Engineer: A leucine near the start of the target's chain meets several side chains from one helix of a 94-residue minibinder. The target is a putative transcriptional regulator from Sulfolobaceae.

Target sequence: MLYKLDEVIENKGWDTRKKILELLQSKEMTAYEISKILELNYSTVKYHLELLERVGLVTVKKDKRNRYLYKANNNIKILNLIDK

Starting binder: SLLRRKMADFAKVVRDVGREQGVSEEKIQILVDFIRNNLGRPDLVFQAIAMFVRKEFGPNAPESNFVDAMSAIMKNGGADDMRRALLQYIKDSQ

Modelled complex:
């Protein structure tokens, strides 16, 4: 199911999803790397990344080591224009 | 592709209407860059523009008014229709 953007931004956990997007501004990361930096459970990070991917704010790809790397699709400045 | 061309046209409409409506150049550039990075995702783009209009001009029209109008224009319309739809949504949101 495709999530609408306002469900992601207005939904519970937006503060966490915004932090994830901020980390991804500087480089591509695995969910594990994000979980270690933010001190969150891996499954929690995966949940937020899946929401962000479905709405289109992140992209995931496999690298040469078969690791899933996440990338923010857009400059985080867009979030300041559209978030409440 | 036709989708990508229409979405690029929409980026120009957003720039032109933004300038006419007094949106800062910084905000306009952020919006245009966002559209250009998401040419294949019209639903994401139109919703984000609707959310911007609601924050910038006022929340009096639901996002679906704009998103639905733009979806119809993507099927059977052009840049002039996009401009009129965006201006109408800005007016309705105030």

Analyst: That is target L5, facing binder helix 3, while binder helix 2 lies against target I78 and L81. Every structure and binding effect here comes from computation, not measurement.

Engineer: True or false: the binder substitutions R19K+Q88E would boost predicted affinity.

Analyst: False; it stays about level. These positions, in helices 1 and 5, make no lasting contact with the target before or after. The starting design remains the running best.

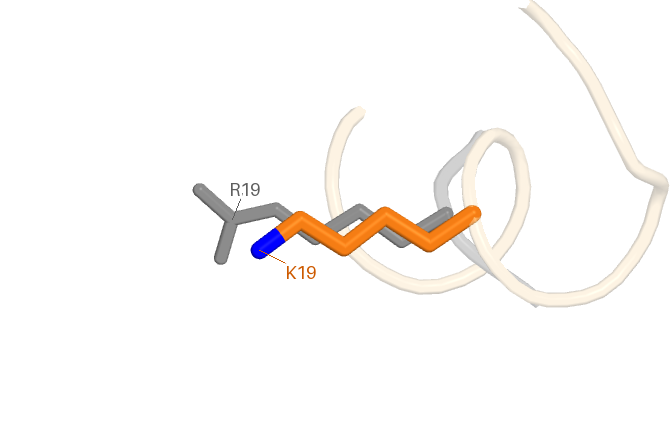
R19K, with the old side chain gray and the new one orange; target residues, blue in close-ups, are too distant to appear. In every panel, a dashed line is a polar contact in that particular model; only those that persist from model to model count as bonds in the text.

Engineer: Is the L44S mutant predicted to bind less well than the running best?

Analyst: Yes, less well. In helix 3, binder L44 rests on target L5 and G56, whereas serine only grazes target L5, R54 and V55. Binder N37 and N38 gain contacts, but apparently cannot make up for the lost hydrophobic packing.

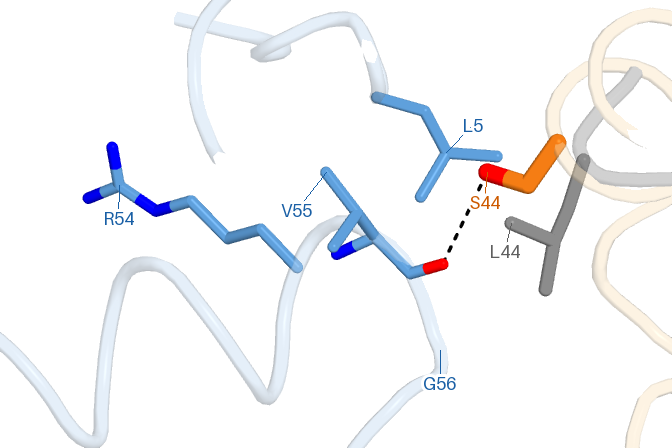
L44S with target L5, R54, V55 and G56.

Engineer: Is F34P+Q47I likely to strengthen binding?

Analyst: No, predicted binding is far weaker. Binder F34 lies against target N74 and I78, and binder Q47 hydrogen-bonds to target D6 and the L5 backbone. The mutant cannot be placed reliably. Proline may distort helix 2, and isoleucine's side chain cannot hydrogen-bond, but their effects are not separable.

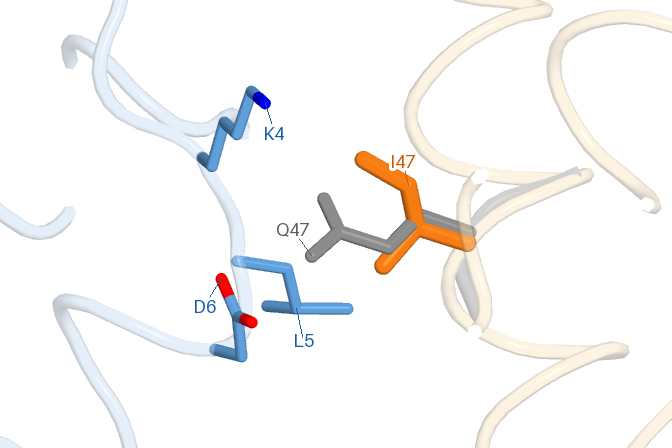
Q47I, laid onto the earlier design's pose, with target K4, L5 and D6.

Engineer: Does K27F+I30Y disrupt the modelled association?

Analyst: Yes, severely. In helix 2, binder K27 touches target L81, and binder I30 nestles against target K77, I78 and L81. Two aromatic rings may crowd this patch, though the mutant has no dependable pose to show it.

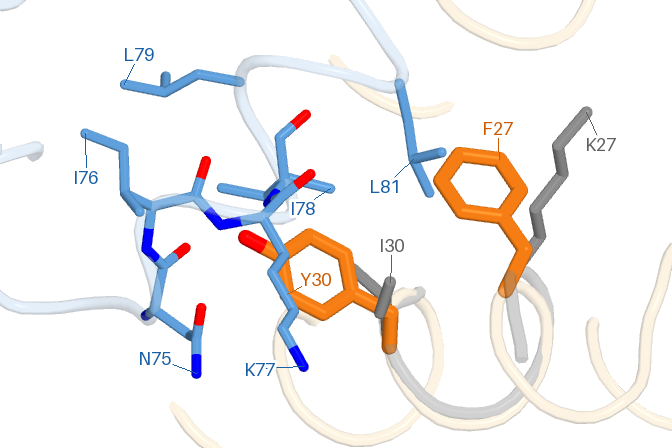
K27F+I30Y, laid onto the earlier design's pose, with target K77, I78 and L81.

Engineer: Is the K55Y mutant expected to be a better binder than the running best?

Analyst: No, a poorer one. From helix 3, binder K55 hydrogen-bonds to the backbone of target N80 and D83. Tyrosine merely brushes target L81 and D83, suggesting that lysine's flexible, amine-tipped chain suits these backbone carbonyls better.

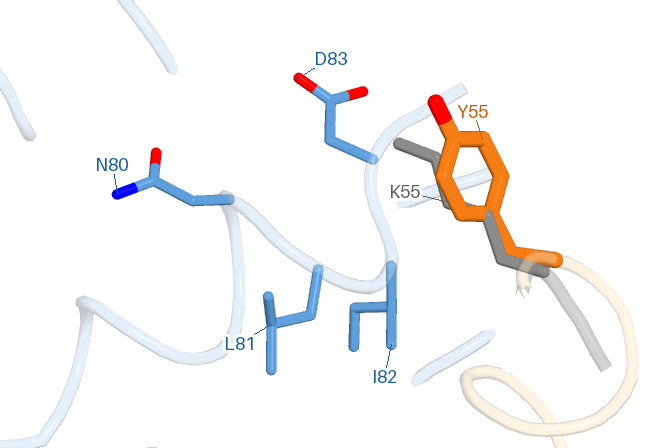
K55Y with target N80, L81, I82 and D83.

Engineer: Does F34Y+L44G strengthen or weaken the predicted complex?

Analyst: It weakens it. The tyrosine keeps target I78 and hydrogen-bonds to the target V55 backbone, but glycine leaves almost none of the leucine's packing. The binder shifts, and its M51 loses target L5. Given L44S, glycine is a plausible cause, though tyrosine may contribute.

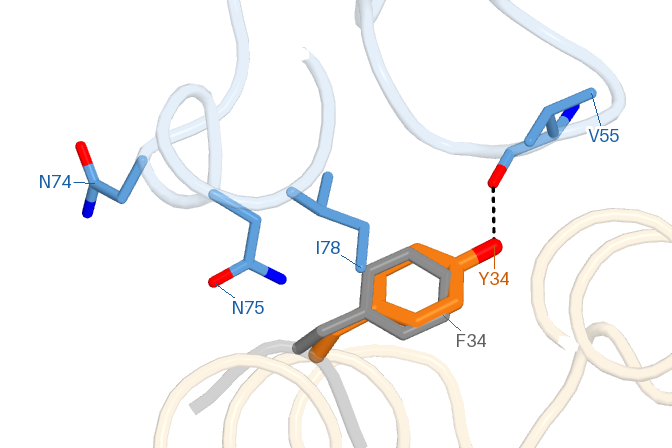
F34Y with target V55, N74, N75 and I78.

Engineer: True or false: I30D+F34W would raise computed affinity.

Analyst: False; it goes down. Aspartate keeps target K77 but loses I78 and L81, while tryptophan adds target L57 to the phenylalanine's contacts. A charge beside hydrophobic side chains is probably costly, but neither substitution is isolated.

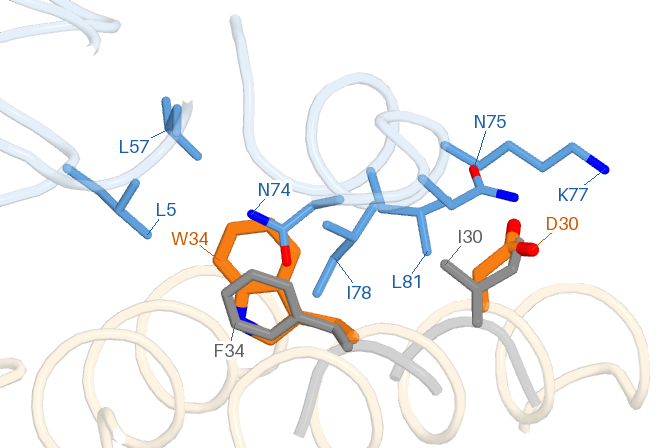
I30D+F34W with target L57, N74, K77, I78 and L81.

Engineer: Is L44W predicted to bind less well than the running best?

Analyst: Yes, less well. Tryptophan keeps target L5 and G56 and adds V55 and L57, while binder F34 slips from target N74 to N75. Since serine also loses, fit seems to matter more here than the amount of contact.

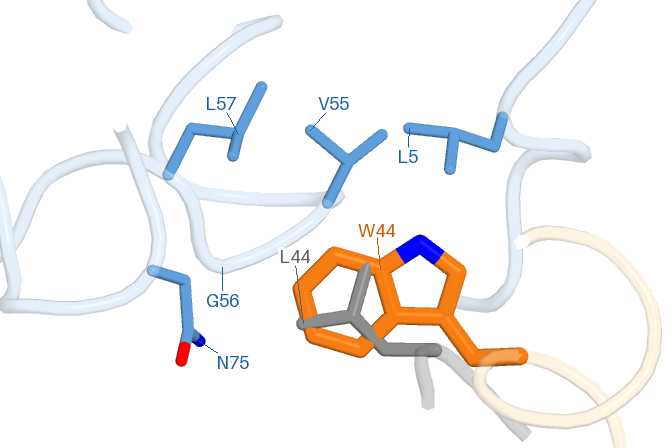
L44W with target L5, V55, G56 and L57.

Engineer: Is K55M likely to strengthen binding?

Analyst: No, it is expected to weaken it. Methionine lies against target I82 and K84 but gives up lysine's backbone hydrogen bonds. As with tyrosine, losing the charged amine may be the cost.

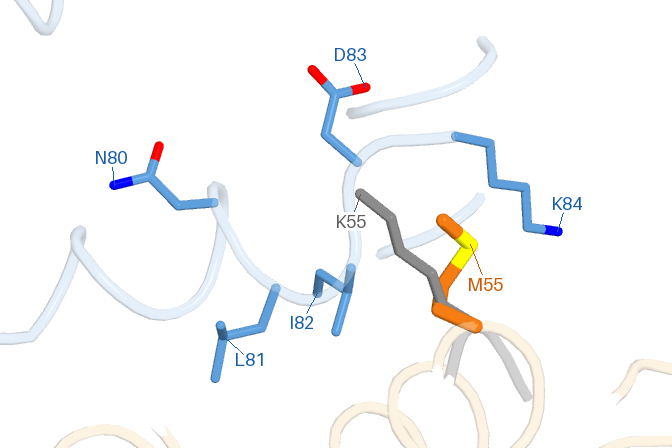
K55M with target N80, I82, D83 and K84.

Engineer: Does M51L+I73V disrupt the modelled association?

Analyst: No, it promotes it, and this mutant becomes the running best. In helix 3, binder M51 touches target L5 and I82; leucine keeps both and adds target D6 and I9. Binder N37 also gains a hydrogen bond to target N74. Binder position 73, in helix 4, has no steady target contact either way. Branched leucine may fit the hydrophobic patch better, but the gain belongs to the pair.

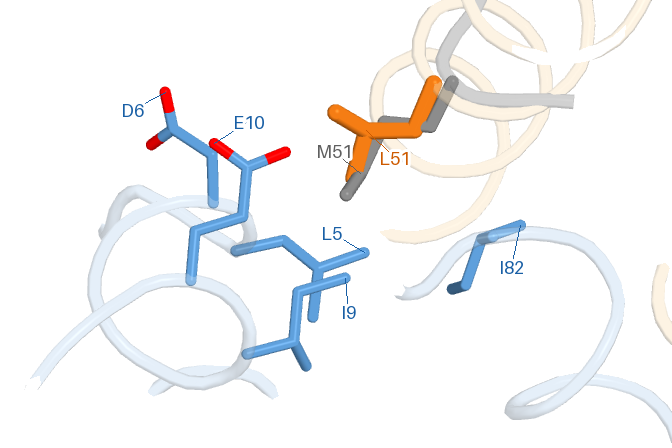
M51L with target L5, D6, I9 and I82.

Engineer: Is the R41N mutant predicted to be a better binder than this running best?

Analyst: Yes, it is better, and R41N is carried forward too. In the loop before helix 3, arginine skims target G56, and asparagine skims target V55 and G56. Such faint contacts do not explain the gain.

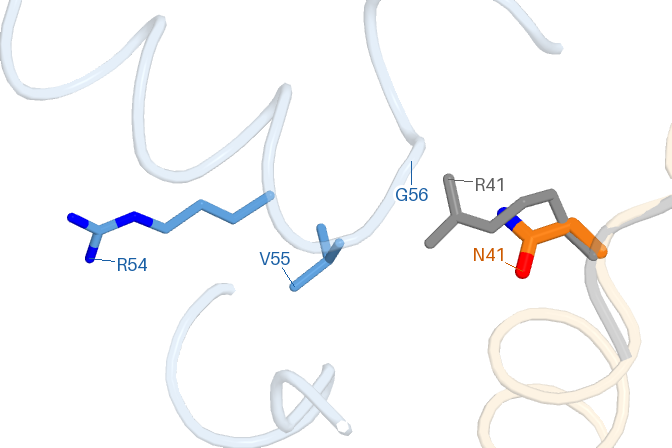
R41N with target R54, V55 and G56.

Engineer: Does S64D strengthen or weaken the computed complex?

Analyst: Neither appreciably, so the running best stands. The serine in helix 4 has no regular target partner, while aspartate forms a salt bridge with target K4. Competition from water may leave that pairing little net benefit.

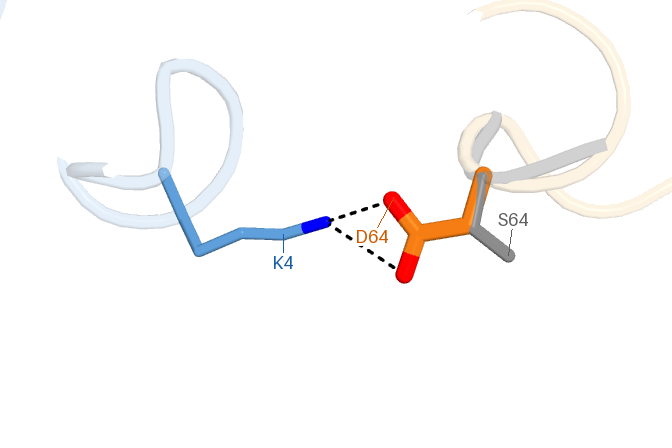
S64D with target K4.

Engineer: True or false: Q47E would boost predicted affinity.

Analyst: False; it falls sharply. In the running best, Q47 reaches from helix 3 to hydrogen-bond with the backbone of target Y3 and L5. Glutamate bonds to the backbone of target L5 and D6, but loses Y3 and brings a negative charge near D6. Repulsion and the missing amide donor probably both matter. Binder D43 also loses target L2.

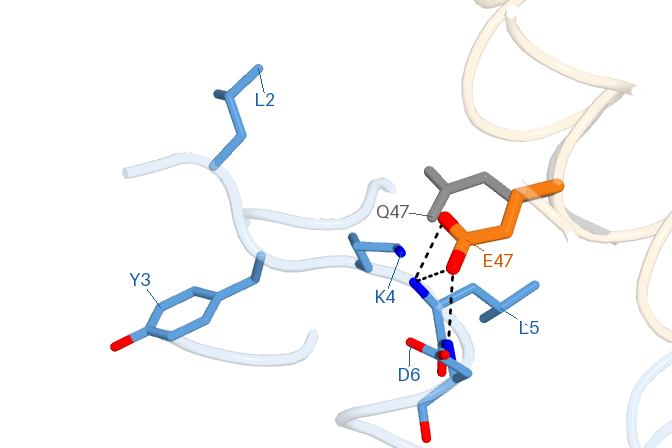
Q47E with target L2, Y3, K4, L5 and D6.

Engineer: Is N41Y expected to bind less well than the running best?

Analyst: Yes, less well. Tyrosine gives up even asparagine's light touch on target V55 and G56. With arginine also behind asparagine, this loop may prefer a small polar residue, perhaps for its own shape.

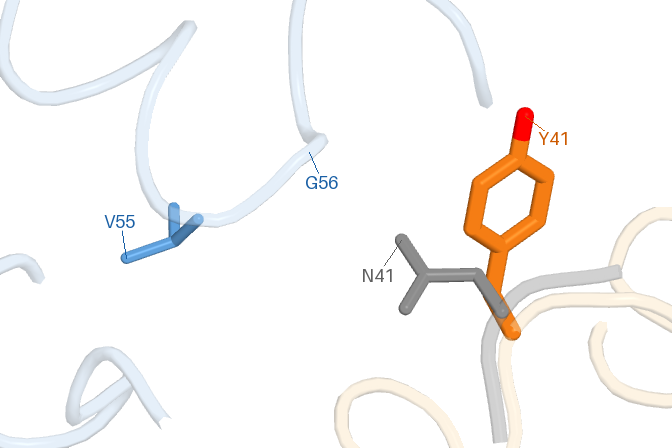
N41Y with target V55 and G56.

Engineer: Is E63Y likely to strengthen binding?

Analyst: No, the prediction is about neutral, and it is not kept. In helix 4, binder E63 sits near the acidic target residues D6 and E10. Tyrosine removes that like charge and hydrogen-bonds to D6, but binder K55 loses its salt bridge to target D83. These effects may cancel.

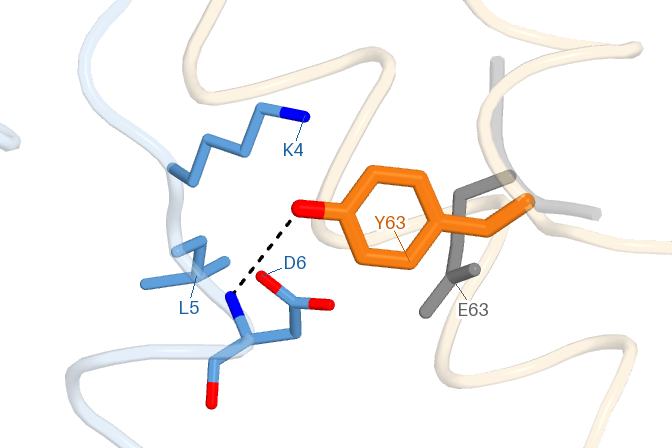
E63Y with target K4, L5 and D6.

Engineer: Does L44Y disrupt the modelled association?

Analyst: Yes, severely. Tyrosine keeps target L5 and hydrogen-bonds to the target V55 backbone, but leaves G56. Binder F34 and N38 both lose target N74, and binder D43 loses target L2. As with tryptophan, a large ring seems to unsettle neighbouring contacts.

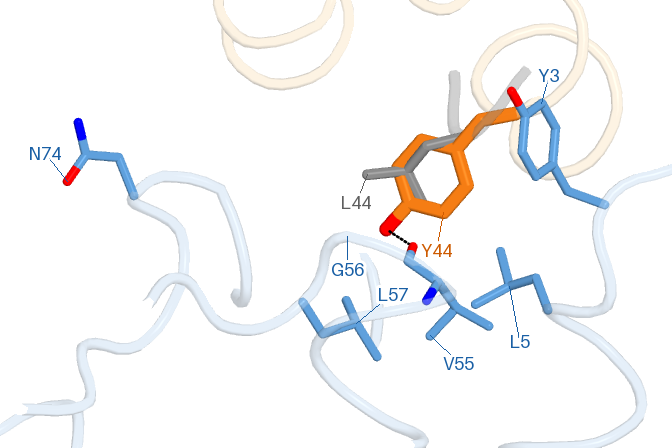
L44Y with target L5, V55, G56 and N74.

Engineer: Which design comes out best overall?

Analyst: The one carrying R41N+M51L+I73V. It is predicted to bind far better than the start, with a confidently modelled interface.

Final binder: SLLRRKMADFAKVVRDVGREQGVSEEKIQILVDFIRNNLGNPDLVFQAIALFVRKEFGPNAPESNFVDAMSAVMKNGGADDMRRALLQYIKDSQ

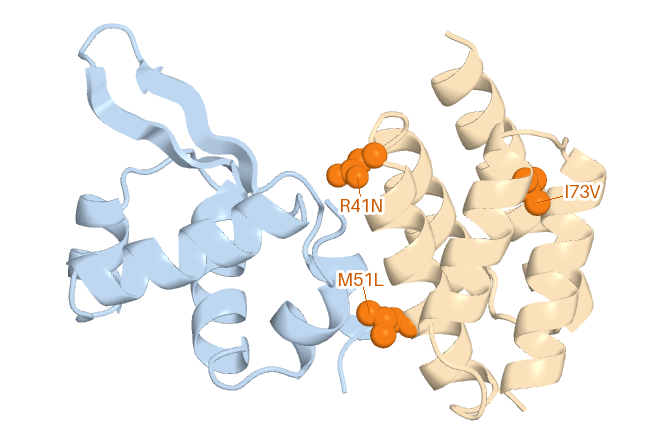
The final complex, with the target pale blue, the binder pale orange and the side chains from R41N+M51L+I73V as orange spheres.

Engineer: What does this target want from a binder?

Analyst: The predictions favor closely fitted hydrophobic packing. Binder L44 and L51 cover target L5, with L51 also reaching target I82. Binder I30, L31, F34 and F52 cover target I78 and L81. At binder position 44, leucine beats both serine and large aromatics.

Around that packing, they favor hydrogen bonds to the target's backbone, from a neutral amide at binder position 47 and a lysine at 55. Binder N37 and N38 bond to target N74, and asparagine fares best of the residues tried at binder position 41.

They argue against glutamate at binder position 47, tyrosine at 41, and tyrosine or methionine at 55. Proline, extra bulk or an acid on the contact face of helix 2 also looks unfavorable, though that evidence comes only from paired substitutions. New polar contacts from binder positions 63 and 64 bring no clear predicted gain.